# Fitting a minibinder to a TetR/AcrR regulator

How does a small protein grip a surface that is part greasy, part polar and part charged? This site on a bacterial TetR/AcrR family transcriptional regulator mixes hydrophobic and aromatic side chains with hydrogen-bonding groups and positive charges. Covering the first kind sheds water profitably, but polar groups that lose their water need new partners.

The target sequence: MNSKTKKTNQSKIILQAAFKCISTRGYANVSMREIADEAGVVLSQIHYYYKNKEGLFVEVIKLMMNDYLVEIEDHLKNGITPKEKISGLIIYFQEVLRGKPKLFRVLYDLSSMALWSETFSKLLSNLFSDVADLIDKYALNNITLKSNLSKYSSIAISRMIFGAMFGTAIQVILDPDEEKLPSALTSIELIFD

The starting binder, 85 residues long: MSRFSSLSDEELLEELFELYDEAQDRFGPLGGDRDPDDQEEAAAEIRALLSELKRRGISAAMKEQFIELFEAMGDDAMVEFIRSL

This is the structural model for those sequences.
């Protein structure tokens, strides 16, 4: 009984240390020993919970993204019209992009690695699907878009909306002096015009 | 062999994980080192550590501790190796 509870608490401390190290220096530049030192544990204790650095990073991503998926869903629920739902999501995304740049650094690190690792490819694909499914469920399913867009499925448009947000976010990170670039995301709302 | 002979059983376990982690970083799907001589050198170092464990043996208490760890990791080959000590 207590062993399971102890594992959960210590494993969460390790995940938090891993996120801190990786989000600061990049996945490739952080060793498991450095994460162990940050967490205040010995290296074998990390391996008790996580087979290797890939497995550890998978669980870091799952832990941190769970909170953001909940927030995305909540914002999509709060609007009344589909346009209001998408507008709320965009505002939330802009706030996260402004306030949590380390999150995006970790996600783009994952994106690069997903091209070469089946483990990370599955993780990222599931994350993309989860976000697109929320957009589709709350905002686009059962609505009629302009005739030019109506030939595409609502899920395809949902994927393009997230793709536009995700693709814009890296450009904002790489060119922070382009102060109008984050606000350009509101152009996504034109799909309703 | 000599650099491992002075390490305690616990220190050898920690060093084993250090070597595994370094190999994963260097030679794994995200690493850049594809030189087979480098891979063989790293594998030889791991084999030397395992040979030291086999030479010295370890206490029943340490065996149980190591087996529990490697069972949790799902490393059946290492569980068999530790049991043979």
């Amino acid at each position: 009984m207590n062993s399971k509870t102890k594992k959960t608490n210590q494993s969460k401390i390790i995940l938090q240390a891993a996120f801190k190290c990786i989000s600061t220096r990049g996945y490739a530049n952080v060793s498991m020993r450095e994460i162990a030192d940050e967490a205040g544990v010995v290296l074998s204790q990390i391996h008790y919970y996580y087979k290797n650095k890939e497995g550890l990073f998978v669980e870091v991503i799952k832990l941190m993204m769970n909170d953001y998926l909940v927030e995305i869903e909540d914002h999509l629920k709060n609007g009344i019209t589909p346009k209001e739902k998408i507008s709320g999501l965009i505002i939330y995304f802009q706030e996260v992009l402004r306030g949590k740049p380390k999150l995006f650094r970790v996600l783009y690190d994952l994106s690069s690695m997903a091209l070469w690792s089946e483990t990370f490819s599955k993780l990222l694909s599931n994350l993309f699907s989860d976000v697109a499914d929320l957009i589709d469920k709350y905002a686009l399913n059962n609505i009629t878009l302009k005739s030019n867009l109506s030939k595409y499925s609502s899920i395809a448009i949902s994927r393009m909306i997230f793709g536009a947000m995700f693709g814009t976010a890296i450009q904002v990170i790489l060119d922070p002096d382009e102060e109008k670039l984050p606000s350009a995301l509101t152009s996504i709302e034109l799909i309703f015009d | 062999m000599s650099r491992f002979s002075s390490l305690s059983d616990e220190e050898l376990l920690e060093e084993l994980f250090e070597l595994y982690d370094e190999a994963q970083d260097r030679f794994g799907p995200l690493g850049g080192d594809r030189d087979p001589d480098d891979q063989e050198e790293a594998a030889a170092e791991i084999r030397a550590l395992l040979s030291e464990l086999k030479r010295r043996g370890i206490s029943a208490a340490m065996k149980e501790q190591f087996i529990e760890l490697f069972e949790a990791m799902g490393d059946d080959a290492m569980v068999e190796f530790i049991r043979s000590l």

Nothing here has been tested in the lab: all structures and effects on binding are a model's predictions. Each variant is built from and compared with the working design, the best one so far.

## The first helix and its surroundings

What happens with the binder mutations Glu18→Trp, Glu68→Met and Leu69→Met? Glu18, in the first helix, forms a salt bridge with target Arg33; in the third helix, Leu69 rests on target Tyr48 and Glu68 grazes it. The variant ranks far lower, with no reliable placement on the target. Trading a charge pair for a bulky ring may hurt, but the three mutations cannot be separated.

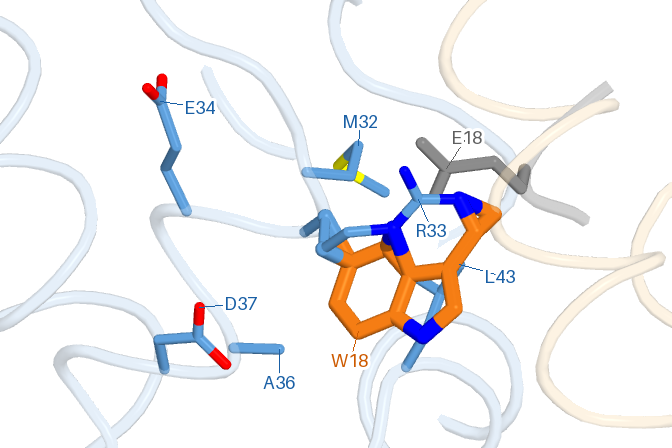
Glu18→Trp near target Arg33 and Leu43, with the old side chain gray, the new one orange and target residues blue. Throughout, dashed lines are the polar contacts of just the one model drawn; the discussion ignores those that don't recur across predictions.

How do Phe17→Tyr and Gln24→Asp fare in the first helix? Phe17 lies against target Leu43, Ser44 and His47, while Gln24 has no lasting contact. The pair is computed to be strongly unfavorable, and the binding geometry is uncertain. One possibility is that tyrosine's hydroxyl has no room at that patch.

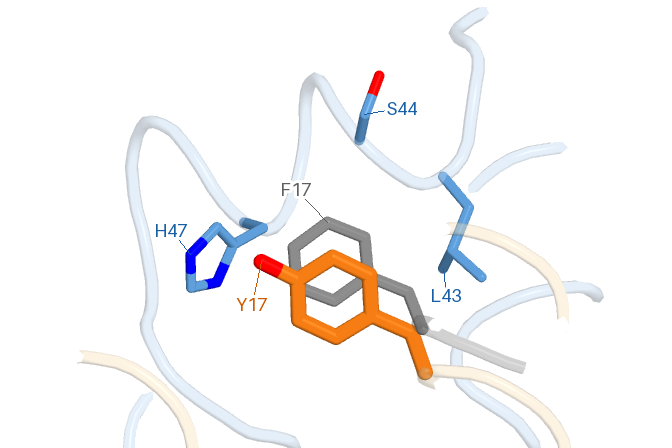
Phe17→Tyr beside target Leu43, Ser44 and His47.

What about Pro29→Leu, at a loop residue that just brushes target Trp116? This variant ranks far lower and yields no dependable complex. So faint a contact hardly explains the drop; proline's rigid backbone may instead position binder Leu30 against target Tyr27, Met113 and Phe120.

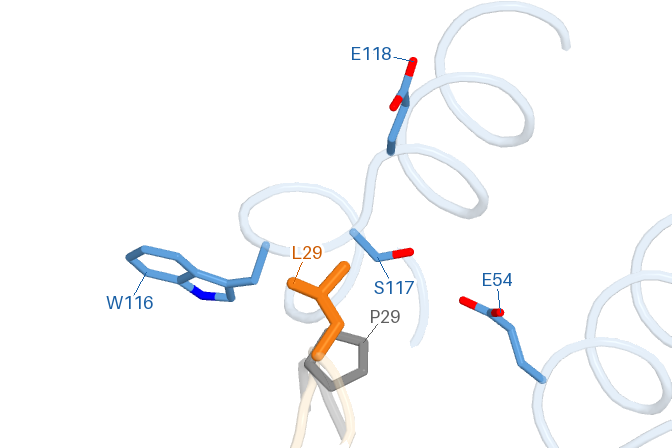
Pro29→Leu near target Trp116, Ser117 and Glu118.

What does Asp21→Trp do, where the first-helix aspartate touches target Met32 and hydrogen-bonds to target His47? The mutation is computed to be highly unfavorable, leaving the binder's position unresolved. Tryptophan cannot accept a hydrogen bond as a carboxylate does, and it is probably too large here.

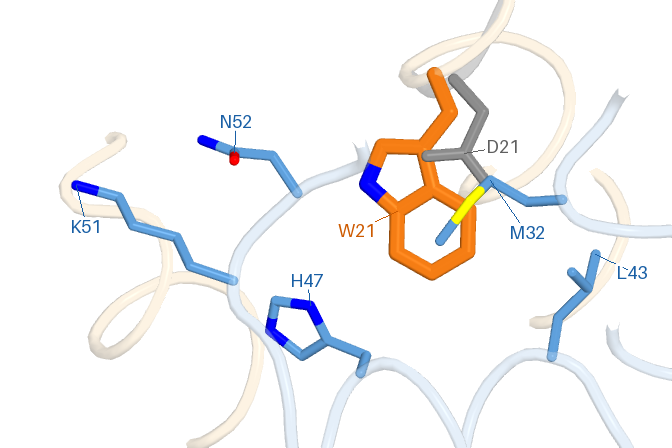
Asp21→Trp among target Met32, Leu43 and His47.

And Phe17→Leu, replacing the ring that meets target Leu43, Ser44 and His47? The variant ranks higher and becomes the working design. Leucine touches the same residues, so the gain presumably comes from fit: a smaller, branched hydrophobe may let the helix sit more comfortably.

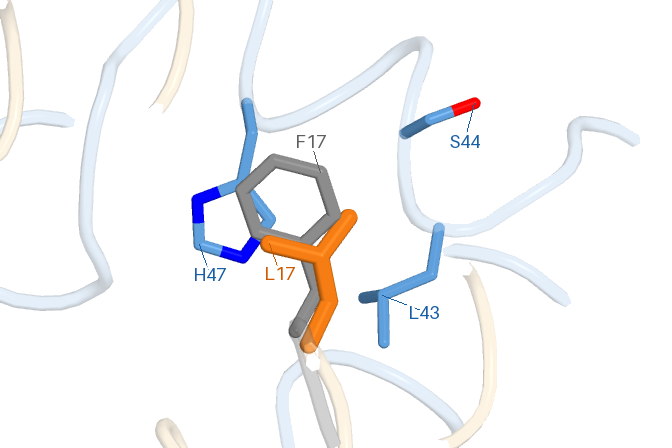
Phe17→Leu against target Leu43, Ser44 and His47.

## Polar contacts and the target's lysines

What follows from Glu14→Gln, Asp25→Glu and Gln65→Phe? In the first helix, Glu14 nestles against target Val42, Leu43 and Ser44, hydrogen-bonding to the backbone of the latter two and to the serine's side chain. Asp25 pairs with target Lys53, and third-helix Gln65 skims Ser44.

The combination ranks lower. Glu25 keeps the salt bridge and Phe65 reaches target His47, but Gln14 loses the hydrogen bonds and only grazes target Arg33 and Leu43. That loss is the likeliest cause, since backbone NH groups suit a carboxylate, though it is not tested alone.

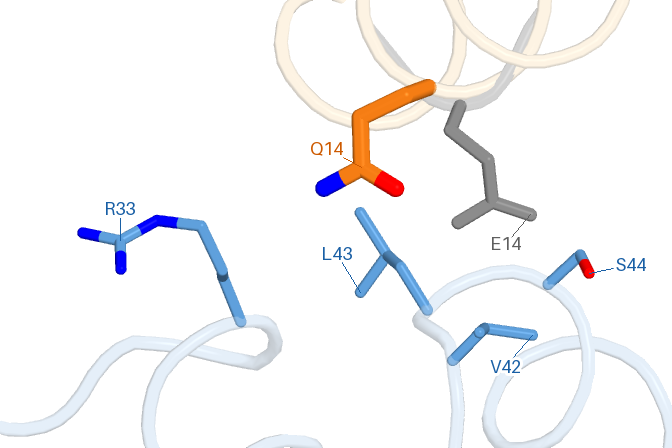
Glu14→Gln with target Arg33, Val42, Leu43 and Ser44.

Do Gly74→Glu and Asp75→Asn matter, at binder loop positions with no stable hold on the target? Together they are computed to be favorable, and both are carried forward. Glu74 now lies against target Lys51 and forms a salt bridge, while Asn75 stays out of contact. The new charge pair is a plausible explanation, although Asn75 could contribute indirectly.

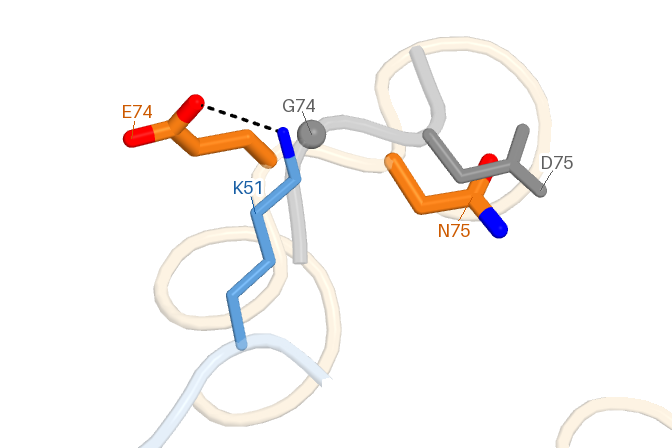
Gly74→Glu and Asp75→Asn near target Lys51, with the old binder laid onto the new pose.

## Along the face that meets target Leu43

How does the design respond to Leu17→Gln and Asp25→Tyr? Leu17 covers target Leu43, Ser44 and His47, and Asp25 is the partner of target Lys53. The variant ranks far lower, and no trustworthy pose emerges. It makes a hydrophobic contact polar and removes a complementary charge, either of which could be responsible.

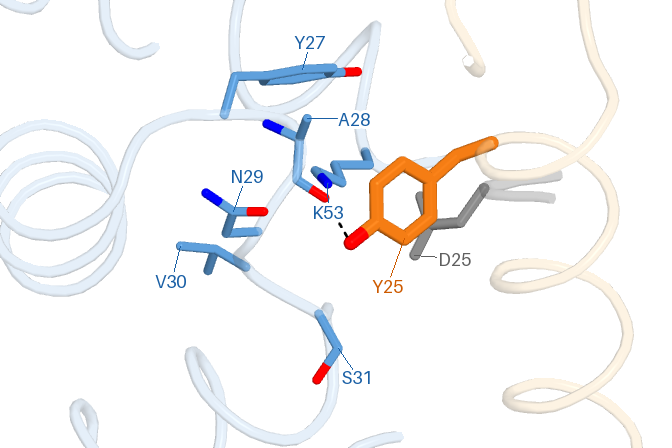
Asp25→Tyr near target Tyr27, Val30 and Lys53.

What does Leu17→Tyr do alone, where leucine meets target Leu43, Ser44 and His47? It is computed to be strongly unfavorable. Tyr17 touches the same residues, and binder Glu14 gains packing with Ser44. Elsewhere, however, packing is lost between binder Leu30 and target Tyr27, binder Leu69 and target His47, and binder Glu74 and target Lys51. The larger side chain seems to shift the whole binder, which would also fit leucine's advantage over phenylalanine.

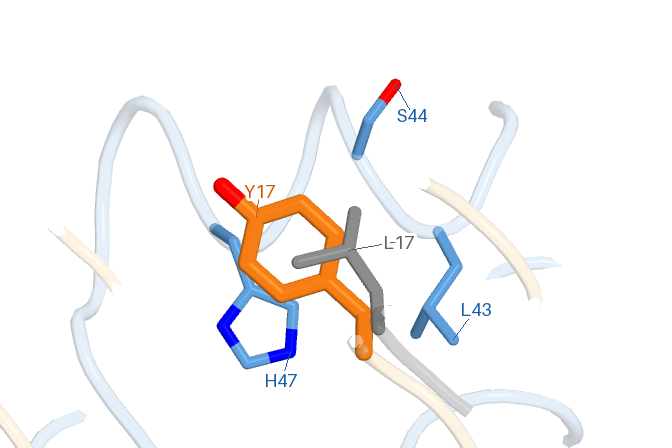
Leu17→Tyr against target Leu43, Ser44 and His47.

Does Gln24→Glu make a difference, at a first-helix position without a regular target partner? The ranking is essentially unchanged, and the working design keeps glutamine. Glutamate finds no partner either, which probably explains the indifference.

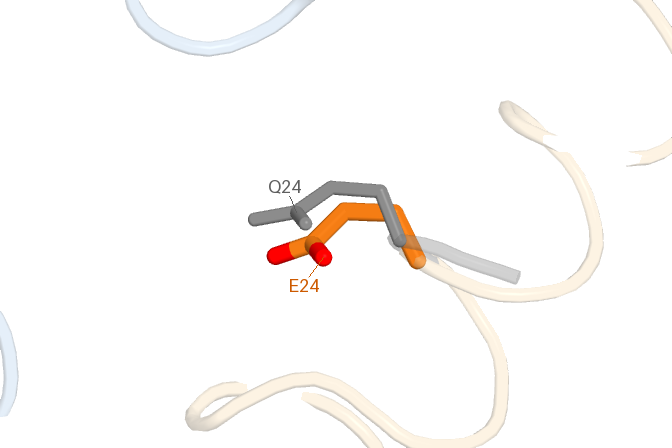
Gln24→Glu, with no target residue close enough to draw.

What comes of Glu18→Tyr, given that the glutamate leans on target Arg33 and Leu43 and bridges to the arginine's charge? The variant ranks about level and is not kept. Tyr18 lies against Arg33, binder Glu15 picks up a salt bridge to that arginine, and binder Leu30 loses its packing with target Tyr27. The neighboring acid may compensate for the missing one.

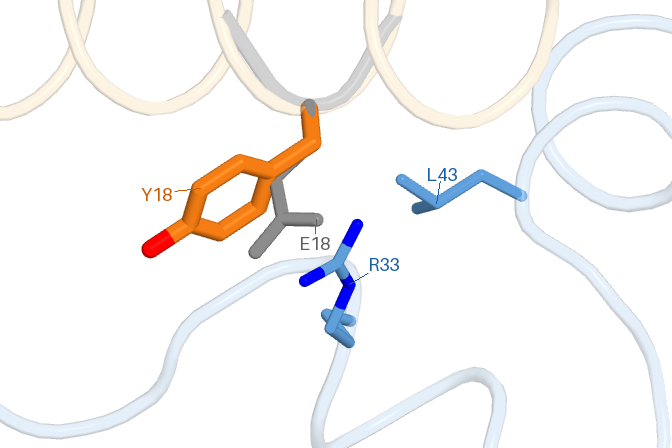
Glu18→Tyr beside target Arg33 and Leu43.

## The N-terminal loop and the third helix

What is the effect of Ser5→Glu, at a residue in the binder's opening loop that makes no consistent target contact? It is computed to be roughly neutral, so serine stays. Glu5 does not engage the target either, suggesting that extra negative charge does little without a partner.

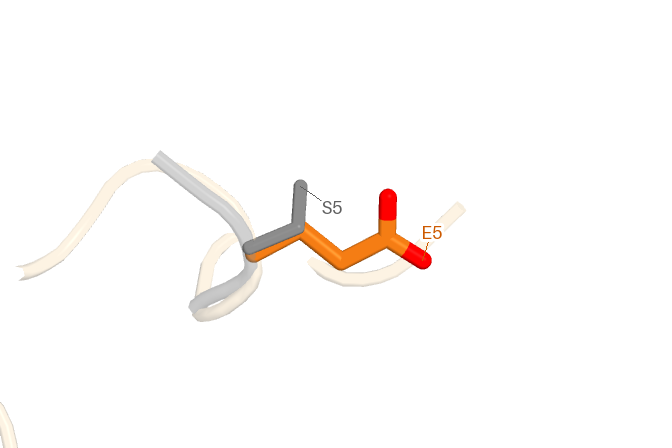
Ser5→Glu, with no target residue within drawing range.

How do Gln24→Glu, Ile67→Val and Ala72→Lys work together? Neither Gln24 nor third-helix Ile67 steadily contacts the target, while Ala72, further along the third helix, lightly touches target His47, Tyr48 and Lys51. The variant ranks higher, and all three mutations join the working design.

Lys72 settles against Tyr48, perhaps laying its long hydrocarbon stem along the ring, while Glu24 and Val67 remain off the interface. Since Gln24→Glu alone changes little, lysine is an appealing explanation, but an effect of valine within the binder cannot be excluded.

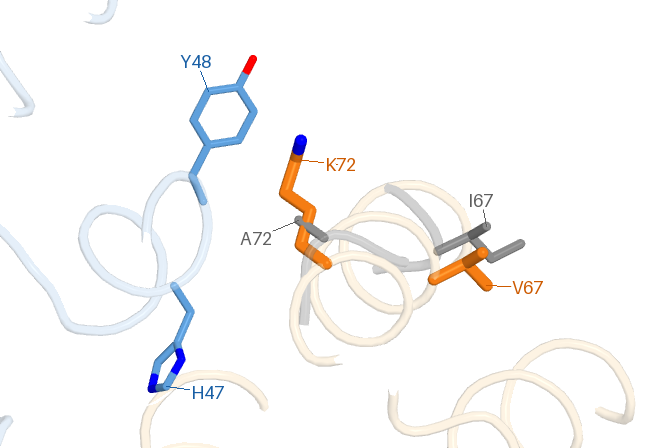
Ala72→Lys and Ile67→Val, with target His47 and Tyr48.

## Both helices, from target Val42 to Tyr48

Where do Glu14→Asp, Gly32→Leu and Lys72→Ala lead? Glu14 sits against target Val42 and Leu43 and hydrogen-bonds to Leu43 and Ser44, loop residue Gly32 has no persistent contact, and Lys72 rests on target Tyr48. The set is computed to be unfavorable.

Asp14 trades those hydrogen bonds for a salt bridge with target Arg33, and binder Glu18 slips off Leu43. Ala72 still meets Tyr48, and Leu32 finds no target partner. Aspartate is probably too short to reach the target backbone, though the other mutations may share the blame.

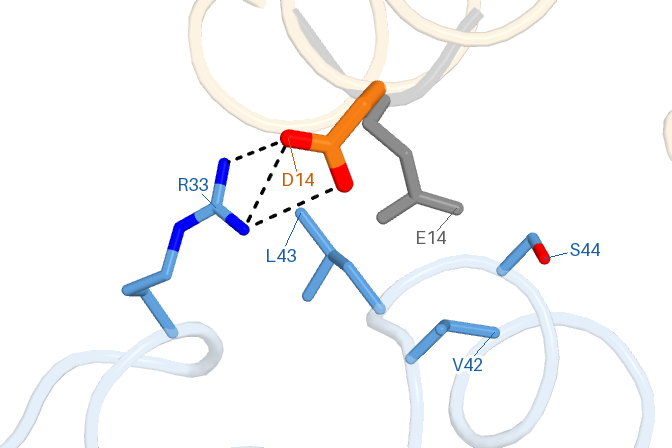
Glu14→Asp with target Arg33, Val42, Leu43 and Ser44.

What if Leu17→Tyr comes with Glu18→Asp? Leu17 contacts target Leu43, Ser44 and His47, while Glu18 touches Leu43 and pairs with target Arg33. This variant ranks far lower. Both new residues keep their predecessors' contacts, and binder Lys72 gains a hydrogen bond to the backbone of His47. But binder Leu69 loses its packing against target Ser44, His47 and Tyr48, again suggesting that tyrosine levers the third helix out of place.

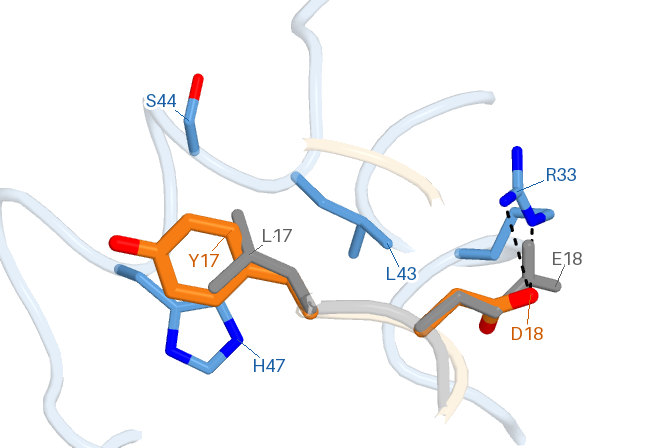
Leu17→Tyr and Glu18→Asp with target Arg33, Leu43, Ser44 and His47.

## The whole interface

The best design carries Phe17→Leu, Gln24→Glu, Ile67→Val, Ala72→Lys, Gly74→Glu and Asp75→Asn. It ranks far higher than the start, and its interface is predicted with confidence.

Its sequence: MSRFSSLSDEELLEELLELYDEAEDRFGPLGGDRDPDDQEEAAAEIRALLSELKRRGISAAMKEQFVELFEKMENDAMVEFIRSL

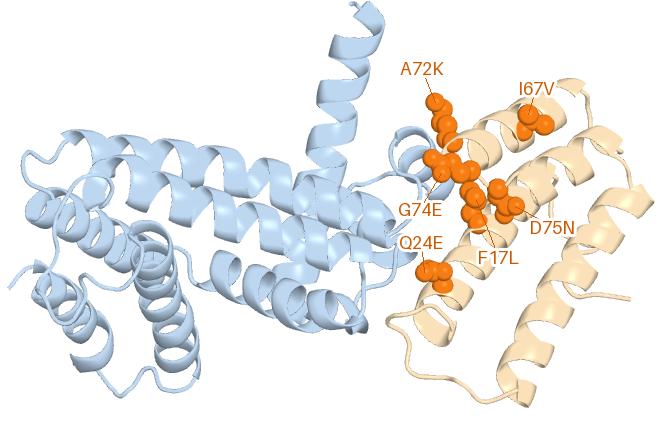
The final complex, with the target pale blue, the binder pale orange and side chains that differ from the start as orange spheres.

The predictions favor a compact hydrophobe flanked by well-placed acids. At binder position 17, leucine suits target Leu43, Ser44 and His47 best among the residues tried. Around it, binder Glu14 hydrogen-bonds to the target backbone and Asp21 to target His47, while binder Glu18, Asp25 and Glu74 pair with target Arg33, Lys53 and Lys51, respectively. Position 18 also tolerates tyrosine, apparently helped by a nearby acid.

Packing completes the modelled interface. Binder Leu30 offers a hydrophobe to target Met113, Trp116 and Phe120, and the third helix covers target His47 and Tyr48 with the nonpolar or long side chains of Glu68, Leu69, Lys72 and Met73.

The clearest things to avoid in the binder, according to the predictions, are tyrosine at 17, tryptophan at 21 and leucine in place of Pro29. Combined mutations also argue, less directly, against shortening or neutralizing Glu14, making position 17 polar or removing the acid at 25.